The target is a HEAT repeat domain-containing protein from a Candidatus Bathyarchaeota archaeon. Its site is a patch of helices and adjoining loops, where small and hydrophobic residues sit among several charged ones. The binder is a nanobody (VHH). All structures and binding outcomes here are computed predictions, not measurements.

Target sequence: MEKWQEELLELIRNNQFREVVNRAVKIAKETGRYDEVARFLIGAGSGAGCRDEESAIMLIQEAEKIARDATVRDLARRAITVIRS

Starting nanobody, the first running best: QVQLVESGGGLVQAGGSLRLSCAASGSTLSIYRMGWYRQAPGKERELVAAIKLFSDKTYYADSVKGRFTISRDNAKNTVYLQMNSLKPEDTAVYYCAASDVMSGTDYWGQGTQVTVSS

This is the structural model for those sequences.
């Protein structure tokens, strides 16, 4: 994993979700890697990174806002549907 | 890629118990659900039990409710299926599956045989 991914994952596991979002937006703007950051949050939010459903959905909703590619936005929406089912 | 390693299958008499284990390794960050399926000869594969990894919500097929329990290790992507009060109709190959949001597909283990004799 890259350093920014390790940083975000640690924040997710410590339930620091507002800081995750703030940091993820900053990283996306600084690097231009919007869709990579969004994909990482969707994966971490959908899996064992989050310990509760509401936090996972909130994180993935923010990832959808970060994403620029329609395919990544669709992935975020599908992930939320899967979590709620 | 995700690899699933199953263990715990075997031969047991009706009324007996077995515990299956499935360990997931590899790129597991986006695995949101793990579960067990089974397939008897000449039948379709059916979902037996599943667990969502972030909420620990569980699902059981009606045919196993009260007899089987799915659980997981908090520290690892490992799930267990405790099978009690086994019946001959539980005889099948049991497959571990892990559902990945990023790929939109399931990963499958190679299966472990469970045989319940009367």
């Amino acid at each position: 994993m890259e350093k920014w991914q390790e940083e975000l994952l640690e924040l997710i596991r410590n339930n620091q979700f507002r800081e995750v979002v703030n940091r993820a937006v900053k990283i996306a703007k600084e690097t231009g890697r919007y869709d990579e950051v969004a994909r990482f949050l969707i994966g971490a939010g959908s899996g064992a990174g989050c310990r509760d459903e509401e936090s996972a959905i909130m994180l993935i909703q923010e990832a959808e806002k970060i994403a620029r590619d329609a395919t990544v936005r669709d992935l975020a929406r599908r992930a939320i549907t899967v979590i709620r089912s | 890629q995700v690899q699933l390693v199953e263990s715990g299958g075997g031969l047991v008499q009706a009324g007996g118990s077995l515990r299956l284990s499935c360990a997931a390794s590899g790129s597991t960050l986006s695995i949101y659900r793990m579960g067990w399926y089974r397939q008897a000869p000449g039948k379709e594969r059916e979902l037996v039990a599943a667990i969502k990894l972030f909420s620990d919500k569980t699902y059981y097929a009606d045919s196993v409710k009260g007899r089987f329990t799915i659980s997981r290790d908090n520290a690892k992507n490992t799930v267990y299926l405790q099978m009690n009060s086994l019946k001959p109709e539980d005889t099948a190959v049991y497959y571990c599956a892990a559902s990945d949001v990023m790929s939109g597909t399931d990963y499958w283990g190679q299966g472990t045989q469970v045989t319940v004799s009367s």

Residues are numbered sequentially along each chain, rather than by an antibody scheme.

Consider L29V, in the binder's CDR1 loop, where leucine rests against target L9, F40 and A44. Relative to the running best, predicted affinity is lowered, so leucine stays. Valine keeps target L9 and A44 but loses F40, probably because it is too short to span the patch.

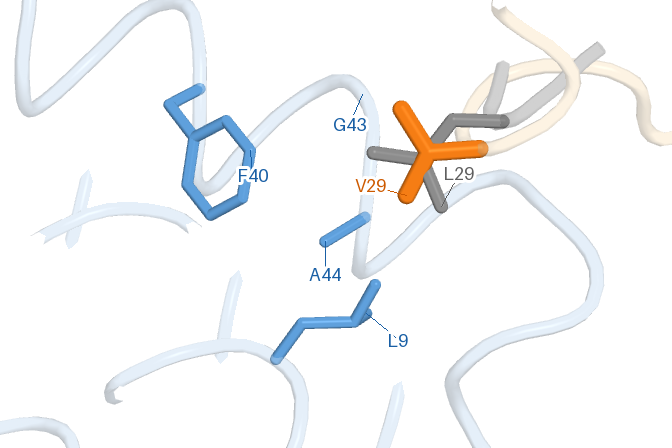
L29V beside target L9, F40, G43 and A44, with the old side chain gray, the new one orange and target residues blue. The close-ups each come from a single predicted structure, whose polar contacts are dashed; a bond that most other predictions lack is treated as absent in the text.

S103T alters a CDR3 serine that has no steady contact with the target. The predicted affinity it confers about equals that of the running best, and it is not kept. Threonine finds no partner either, so its extra methyl group seems to have nothing to do.

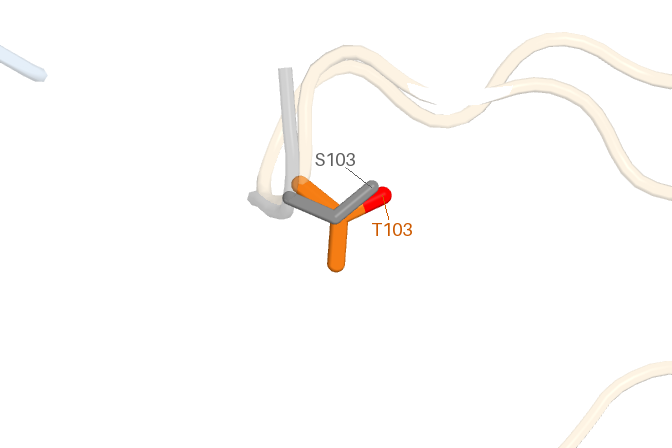
S103T, with no target residue near enough to draw.

Next door, G104D replaces a glycine that also lacks a lasting contact. The computed binding outcome is a wash, and glycine remains. The aspartate forms a salt bridge with target R78, but such a pair may only repay the cost of drawing both charges away from water.

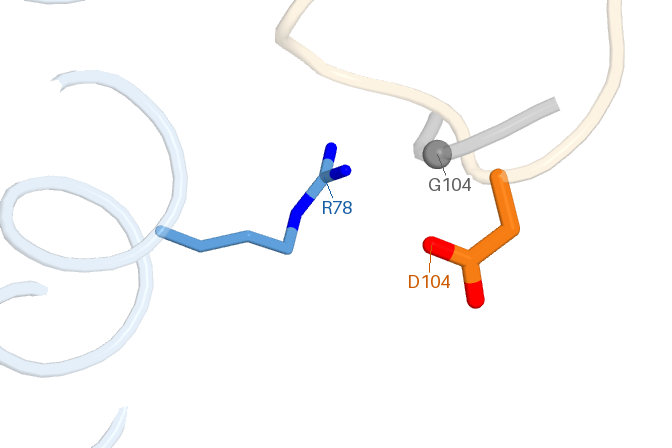
G104D with target R78.

With L53E, the binder is modified at a CDR2 leucine that only grazes target R51, and its predicted affinity falls sharply. The variant has no reliable modelled placement, so contacts cannot explain the loss. One possibility is that a negative charge sits poorly near target D52 and E53. Leucine is retained.

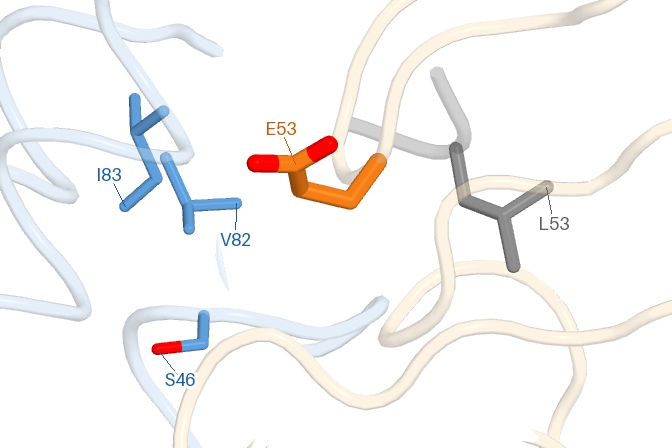
L53E laid onto the earlier design's pose, with target S46, V82 and I83.

F54I changes the neighbouring phenylalanine, which lies against target S46, D52, E53 and I83. When it is applied, binding is expected to strengthen greatly, and this becomes the running best. Isoleucine touches target S46, G47, D52 and E53, suggesting that a compact, branched side chain fits this loop better than a broad ring. Binder R72 also loses its proximity to the like-charged target R51, but that happens in earlier trials without any gain.

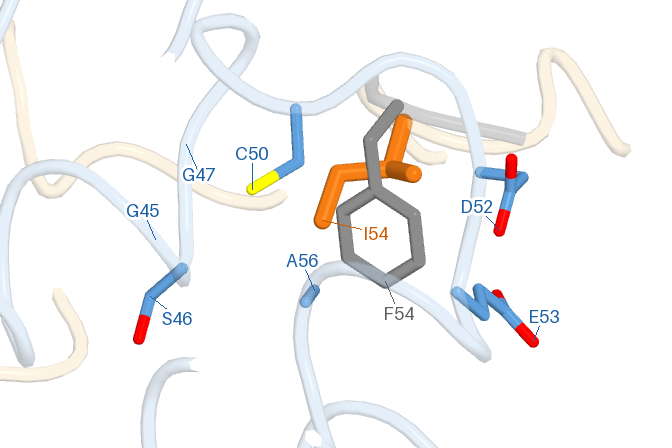
F54I among target S46, G47, C50, D52 and E53.

S30D puts an acid in CDR1, where serine sits against target G43. Edited this way, the binder is predicted to bind far less strongly, and serine stays. Aspartate touches the same glycine, so the contacts offer no explanation. Pressing a charge against a helix with no countercharge may be the cost.

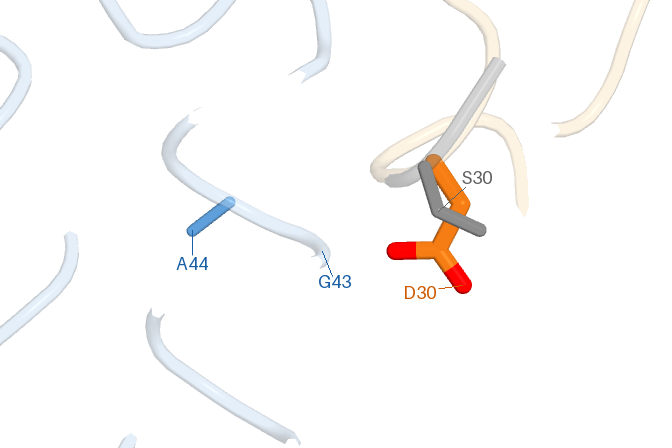
S30D next to target G43 and A44.

Take K52F, in CDR2, where lysine forms a salt bridge with target E53 and hydrogen bonds to the backbone of target I83 and S85. Predicted affinity is lowered a great deal, and the substitution is dropped. Phenylalanine merely leans on target S85. Binder L29 and I54 pick up contacts, but these apparently cannot make up for losing the polar bonds at the end of the target chain.

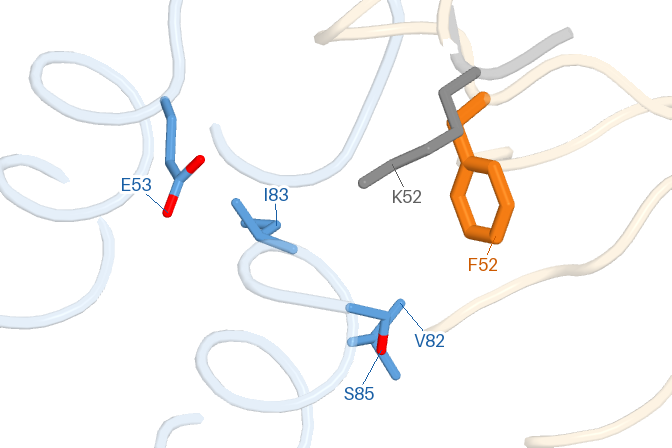
K52F with target E53, V82, I83 and S85.

L29Y enlarges the CDR1 leucine, which in the running best touches target L9 and F40. The predicted affinity exceeds that of the running best, and tyrosine is carried forward. It holds both contacts and adds target G43 and A44, whose small size plausibly lets a ring lie close against the helix. Elsewhere, binder L53 gains target A48, while binder M102 loses target I42.

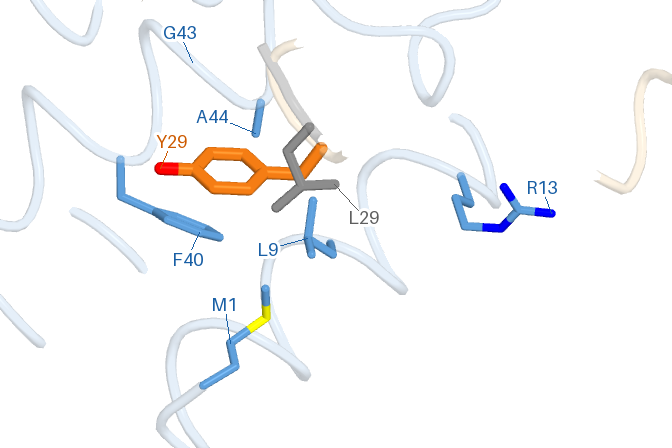
L29Y among target M1, L9, F40, G43 and A44.

Y29H swaps that tyrosine, with its contacts to target L9, F40, G43 and A44, for a smaller ring. The modelled outcome is a loss, so tyrosine remains. Histidine reaches the same residues, leaving the difference unexplained by contacts alone. Its more polar ring may be a poorer match for this hydrophobic patch.

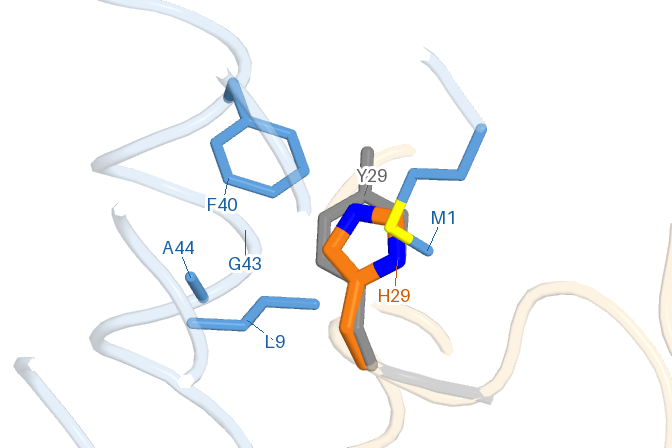
Y29H against target L9, F40, G43 and A44.

Y29F+L53Q+I54A modifies the same tyrosine along with binder L53, which touches target A48, and binder I54, which touches target S46, D52 and E53. Predicted affinity falls, and none of the three is kept. Phenylalanine loses target L9, glutamine adds target G47, and alanine trades isoleucine's packing for a backbone hydrogen bond with target D52. The salt bridge from binder K52 also disappears. Reduced hydrophobic contact is a reasonable suspect, though no single substitution can be blamed.

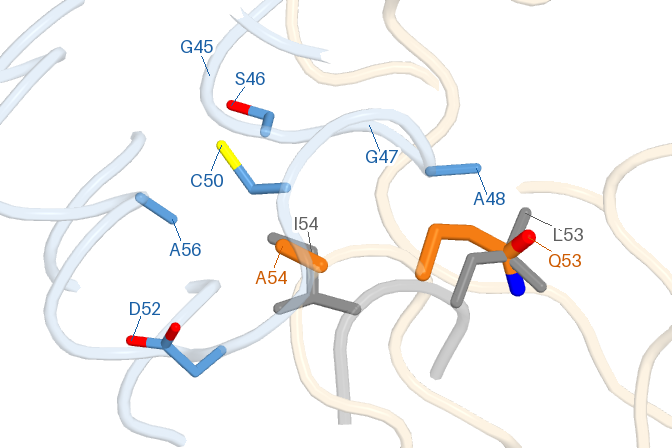
L53Q+I54A with target S46, G47, A48 and D52.

K52Q revisits the lysine that pairs with target E53 and bonds to the backbone of target I83 and S85. With it applied, binding is predicted to strengthen, giving a new running best. Glutamine hydrogen bonds to the backbone of target V82 and S85 and to the S85 side chain, and binder Y59 gains a bond to that serine's backbone. Read alongside K52F, this suggests that well-placed hydrogen bonds matter more here than positive charge.

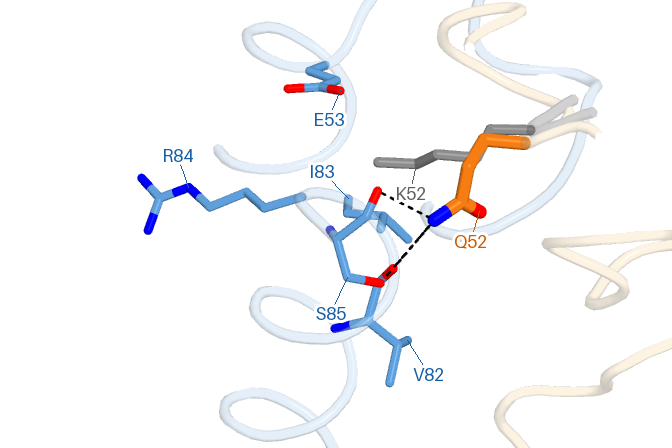
K52Q beside target E53, V82, I83, R84 and S85.

Y32F+S55D+V101L involves all three CDRs. Binder Y32 contacts target S46 and V82, binder S55 meets target E53, and binder V101 sits on target S46 and A79. So edited, the nanobody is expected to bind far less strongly, and the set is discarded. No dependable bound structure emerges. An aspartate beside target E53 could be repelled, but this trial cannot separate that from the other changes.

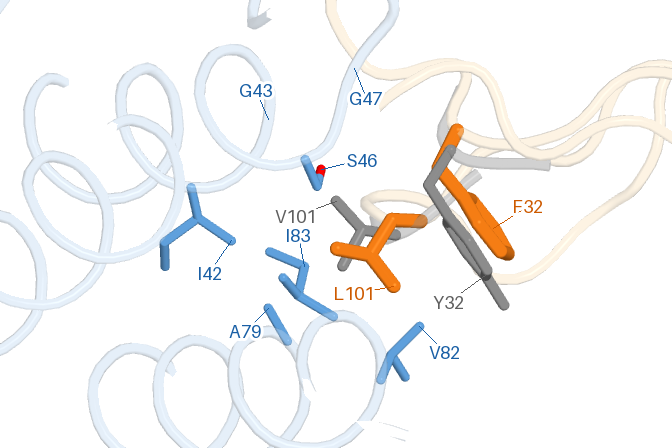
Y32F+V101L with target I42, S46, A79 and V82.

Now consider S55N, a lone change to the CDR2 serine resting against target E53. Computed affinity is greatly lowered, so serine is retained. Asparagine makes a hydrogen bond to target E53, and binder K57 gains one to the backbone of target S85. However, binder Q52 gives up its bonds to target V82 and S85 and turns to the backbone of I83. The larger side chain may be disturbing a more valuable network nearby.

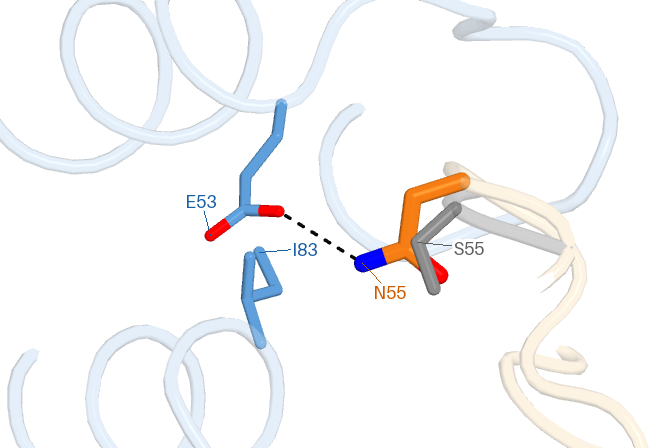
S55N near target E53 and I83.

In I31K+K57A+M102L, two of the old residues make only glancing contact: binder I31 with target S46, G47 and A48, and binder K57 with target R84 and S85. Binder M102 lies against target R39, G43 and L75. Predicted affinity trails far behind that of the running best, which stands. The variant cannot be placed on the target with confidence, so the cause remains open.

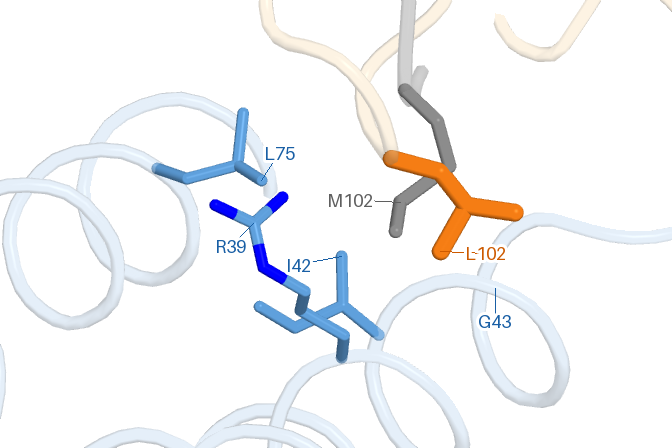
M102L with target R39, I42, G43 and L75.

Y29F+Q52K+V101I changes the tyrosine on the target's F40 patch, the glutamine bonded to target V82 and S85, and the valine on target S46 and A79. The predicted outcome is a loss, and the set is left behind. Phenylalanine keeps tyrosine's contacts, lysine restores the salt bridge to target E53, and isoleucine adds target V82. Binder I54 loses target G47, and binder Y59 loses its hydrogen bond. Undoing K52Q plausibly contributes, although the three effects are mixed here.

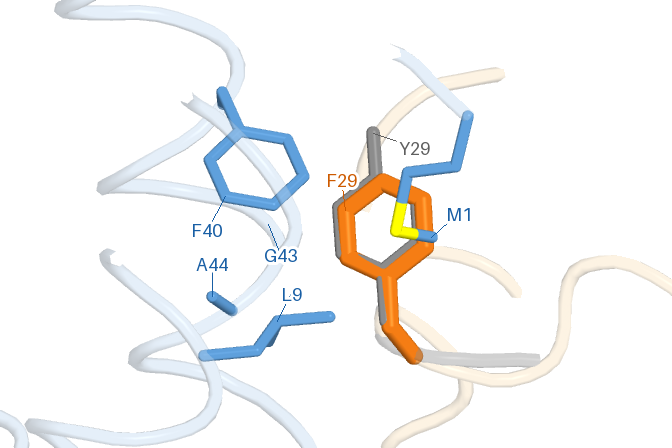
Y29F among target M1, L9, F40, G43 and A44.

Through T105S, the binder loses a methyl group from a CDR3 threonine with no persistent target contact, and its predicted affinity holds steady. Serine is equally unengaged, and a new backbone hydrogen bond from binder V101 to target R78 brings no evident benefit. Threonine stays.

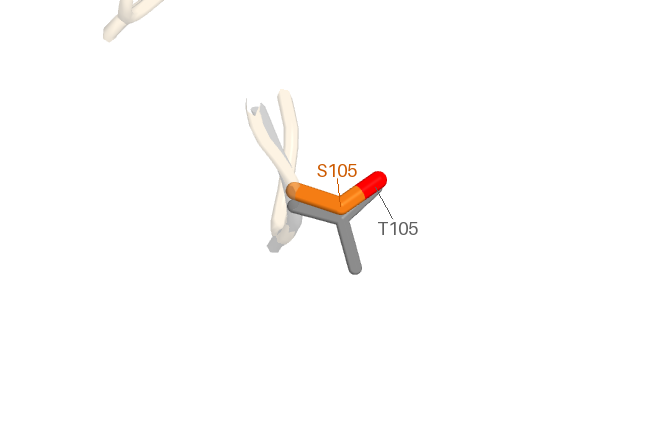
T105S, with no target residue within drawing range.

V101L lengthens the CDR3 valine that touches target S46 and A79. When it is applied alone, modelled binding weakens greatly, and it is not adopted. Leucine keeps those contacts and reaches target I42, while binder Q52 loses its bond to the backbone of target S85. Leucine branches farther from the backbone than valine or isoleucine, a shape that may nudge the interface out of register.

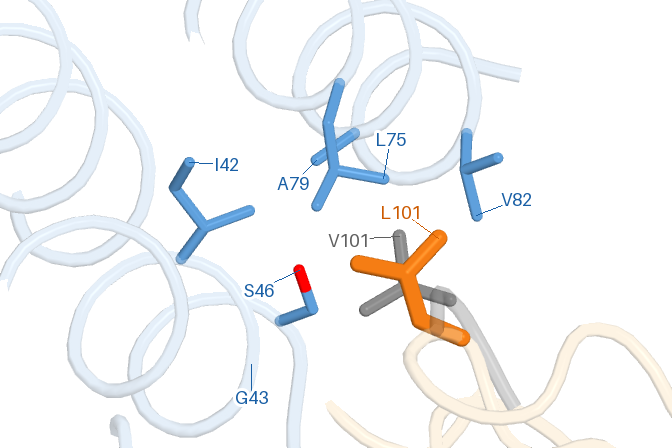
V101L beside target I42, S46, A79 and V82.

D56G+V101I+M102L replaces a CDR2 aspartate with no stable target contact, the valine on target S46 and A79, and the methionine on target R39, G43 and L75. With these substitutions, the binder is predicted to bind more strongly, and all three are kept. Glycine remains out of contact, isoleucine adds target V82, and leucine lets go of target L75. Binder N74, in the framework, also meets target A48. Isoleucine may add packing while preserving valine's branching, but V101I and M102L each appear in a losing combination too, and none of the three can claim the credit alone.

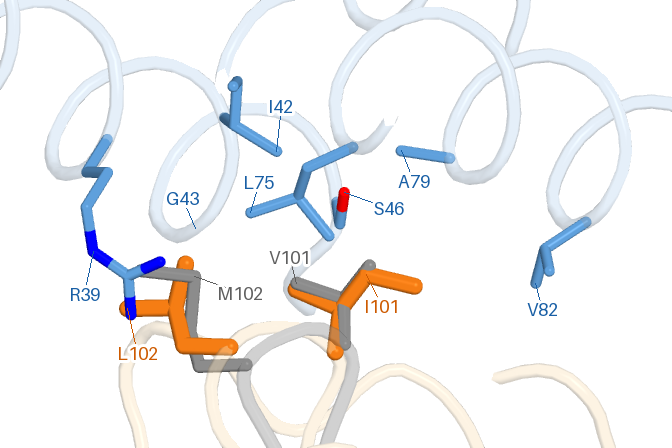
V101I+M102L with target R39, G43, S46, L75, A79 and V82.

That design is the overall best. It carries L29Y+K52Q+F54I+D56G+V101I+M102L, has a confidently modelled interface, and is predicted to bind far more strongly than the starting nanobody.

Final sequence: QVQLVESGGGLVQAGGSLRLSCAASGSTYSIYRMGWYRQAPGKERELVAAIQLISGKTYYADSVKGRFTISRDNAKNTVYLQMNSLKPEDTAVYYCAASDILSGTDYWGQGTQVTVSS

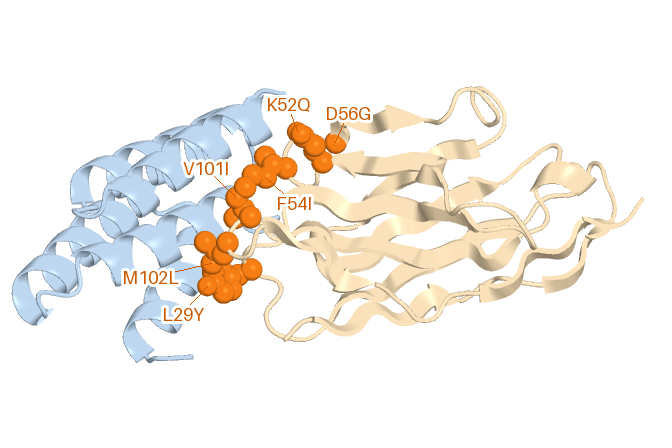
The whole final complex, with the target pale blue, the binder pale orange and side chains that differ from the start as orange spheres.

For this target, the predictions favor closely fitted hydrophobic side chains, backed by hydrogen bonds to the end of the target chain. The clearest evidence comes from single substitutions. Binder position 29 does best with tyrosine, a large ring spread over target L9, F40, G43 and A44. Binder position 54 strongly prefers isoleucine to phenylalanine against the stretch from target S46 to E53. Binder position 52 favors a hydrogen bonding side chain, with glutamine reaching target V82 and S85.

Around these, the predictions favor keeping small serines at binder positions 30 and 55, facing target G43 and E53 respectively, and leucine at binder position 53. Valine or isoleucine suits binder position 101, over target S46 and A79. Binder Y32, K57 and L102 also line the final interface, though their individual worth is untested.

The binder changes to avoid, by these predictions, are acids at 30 or 53, valine or histidine at 29, phenylalanine at 52, asparagine at 55 and leucine at 101. Changes at binder positions 103 to 105 make little difference, and an added contact appears to be a poor trade when it costs binder Q52 its hydrogen bonding to target S85.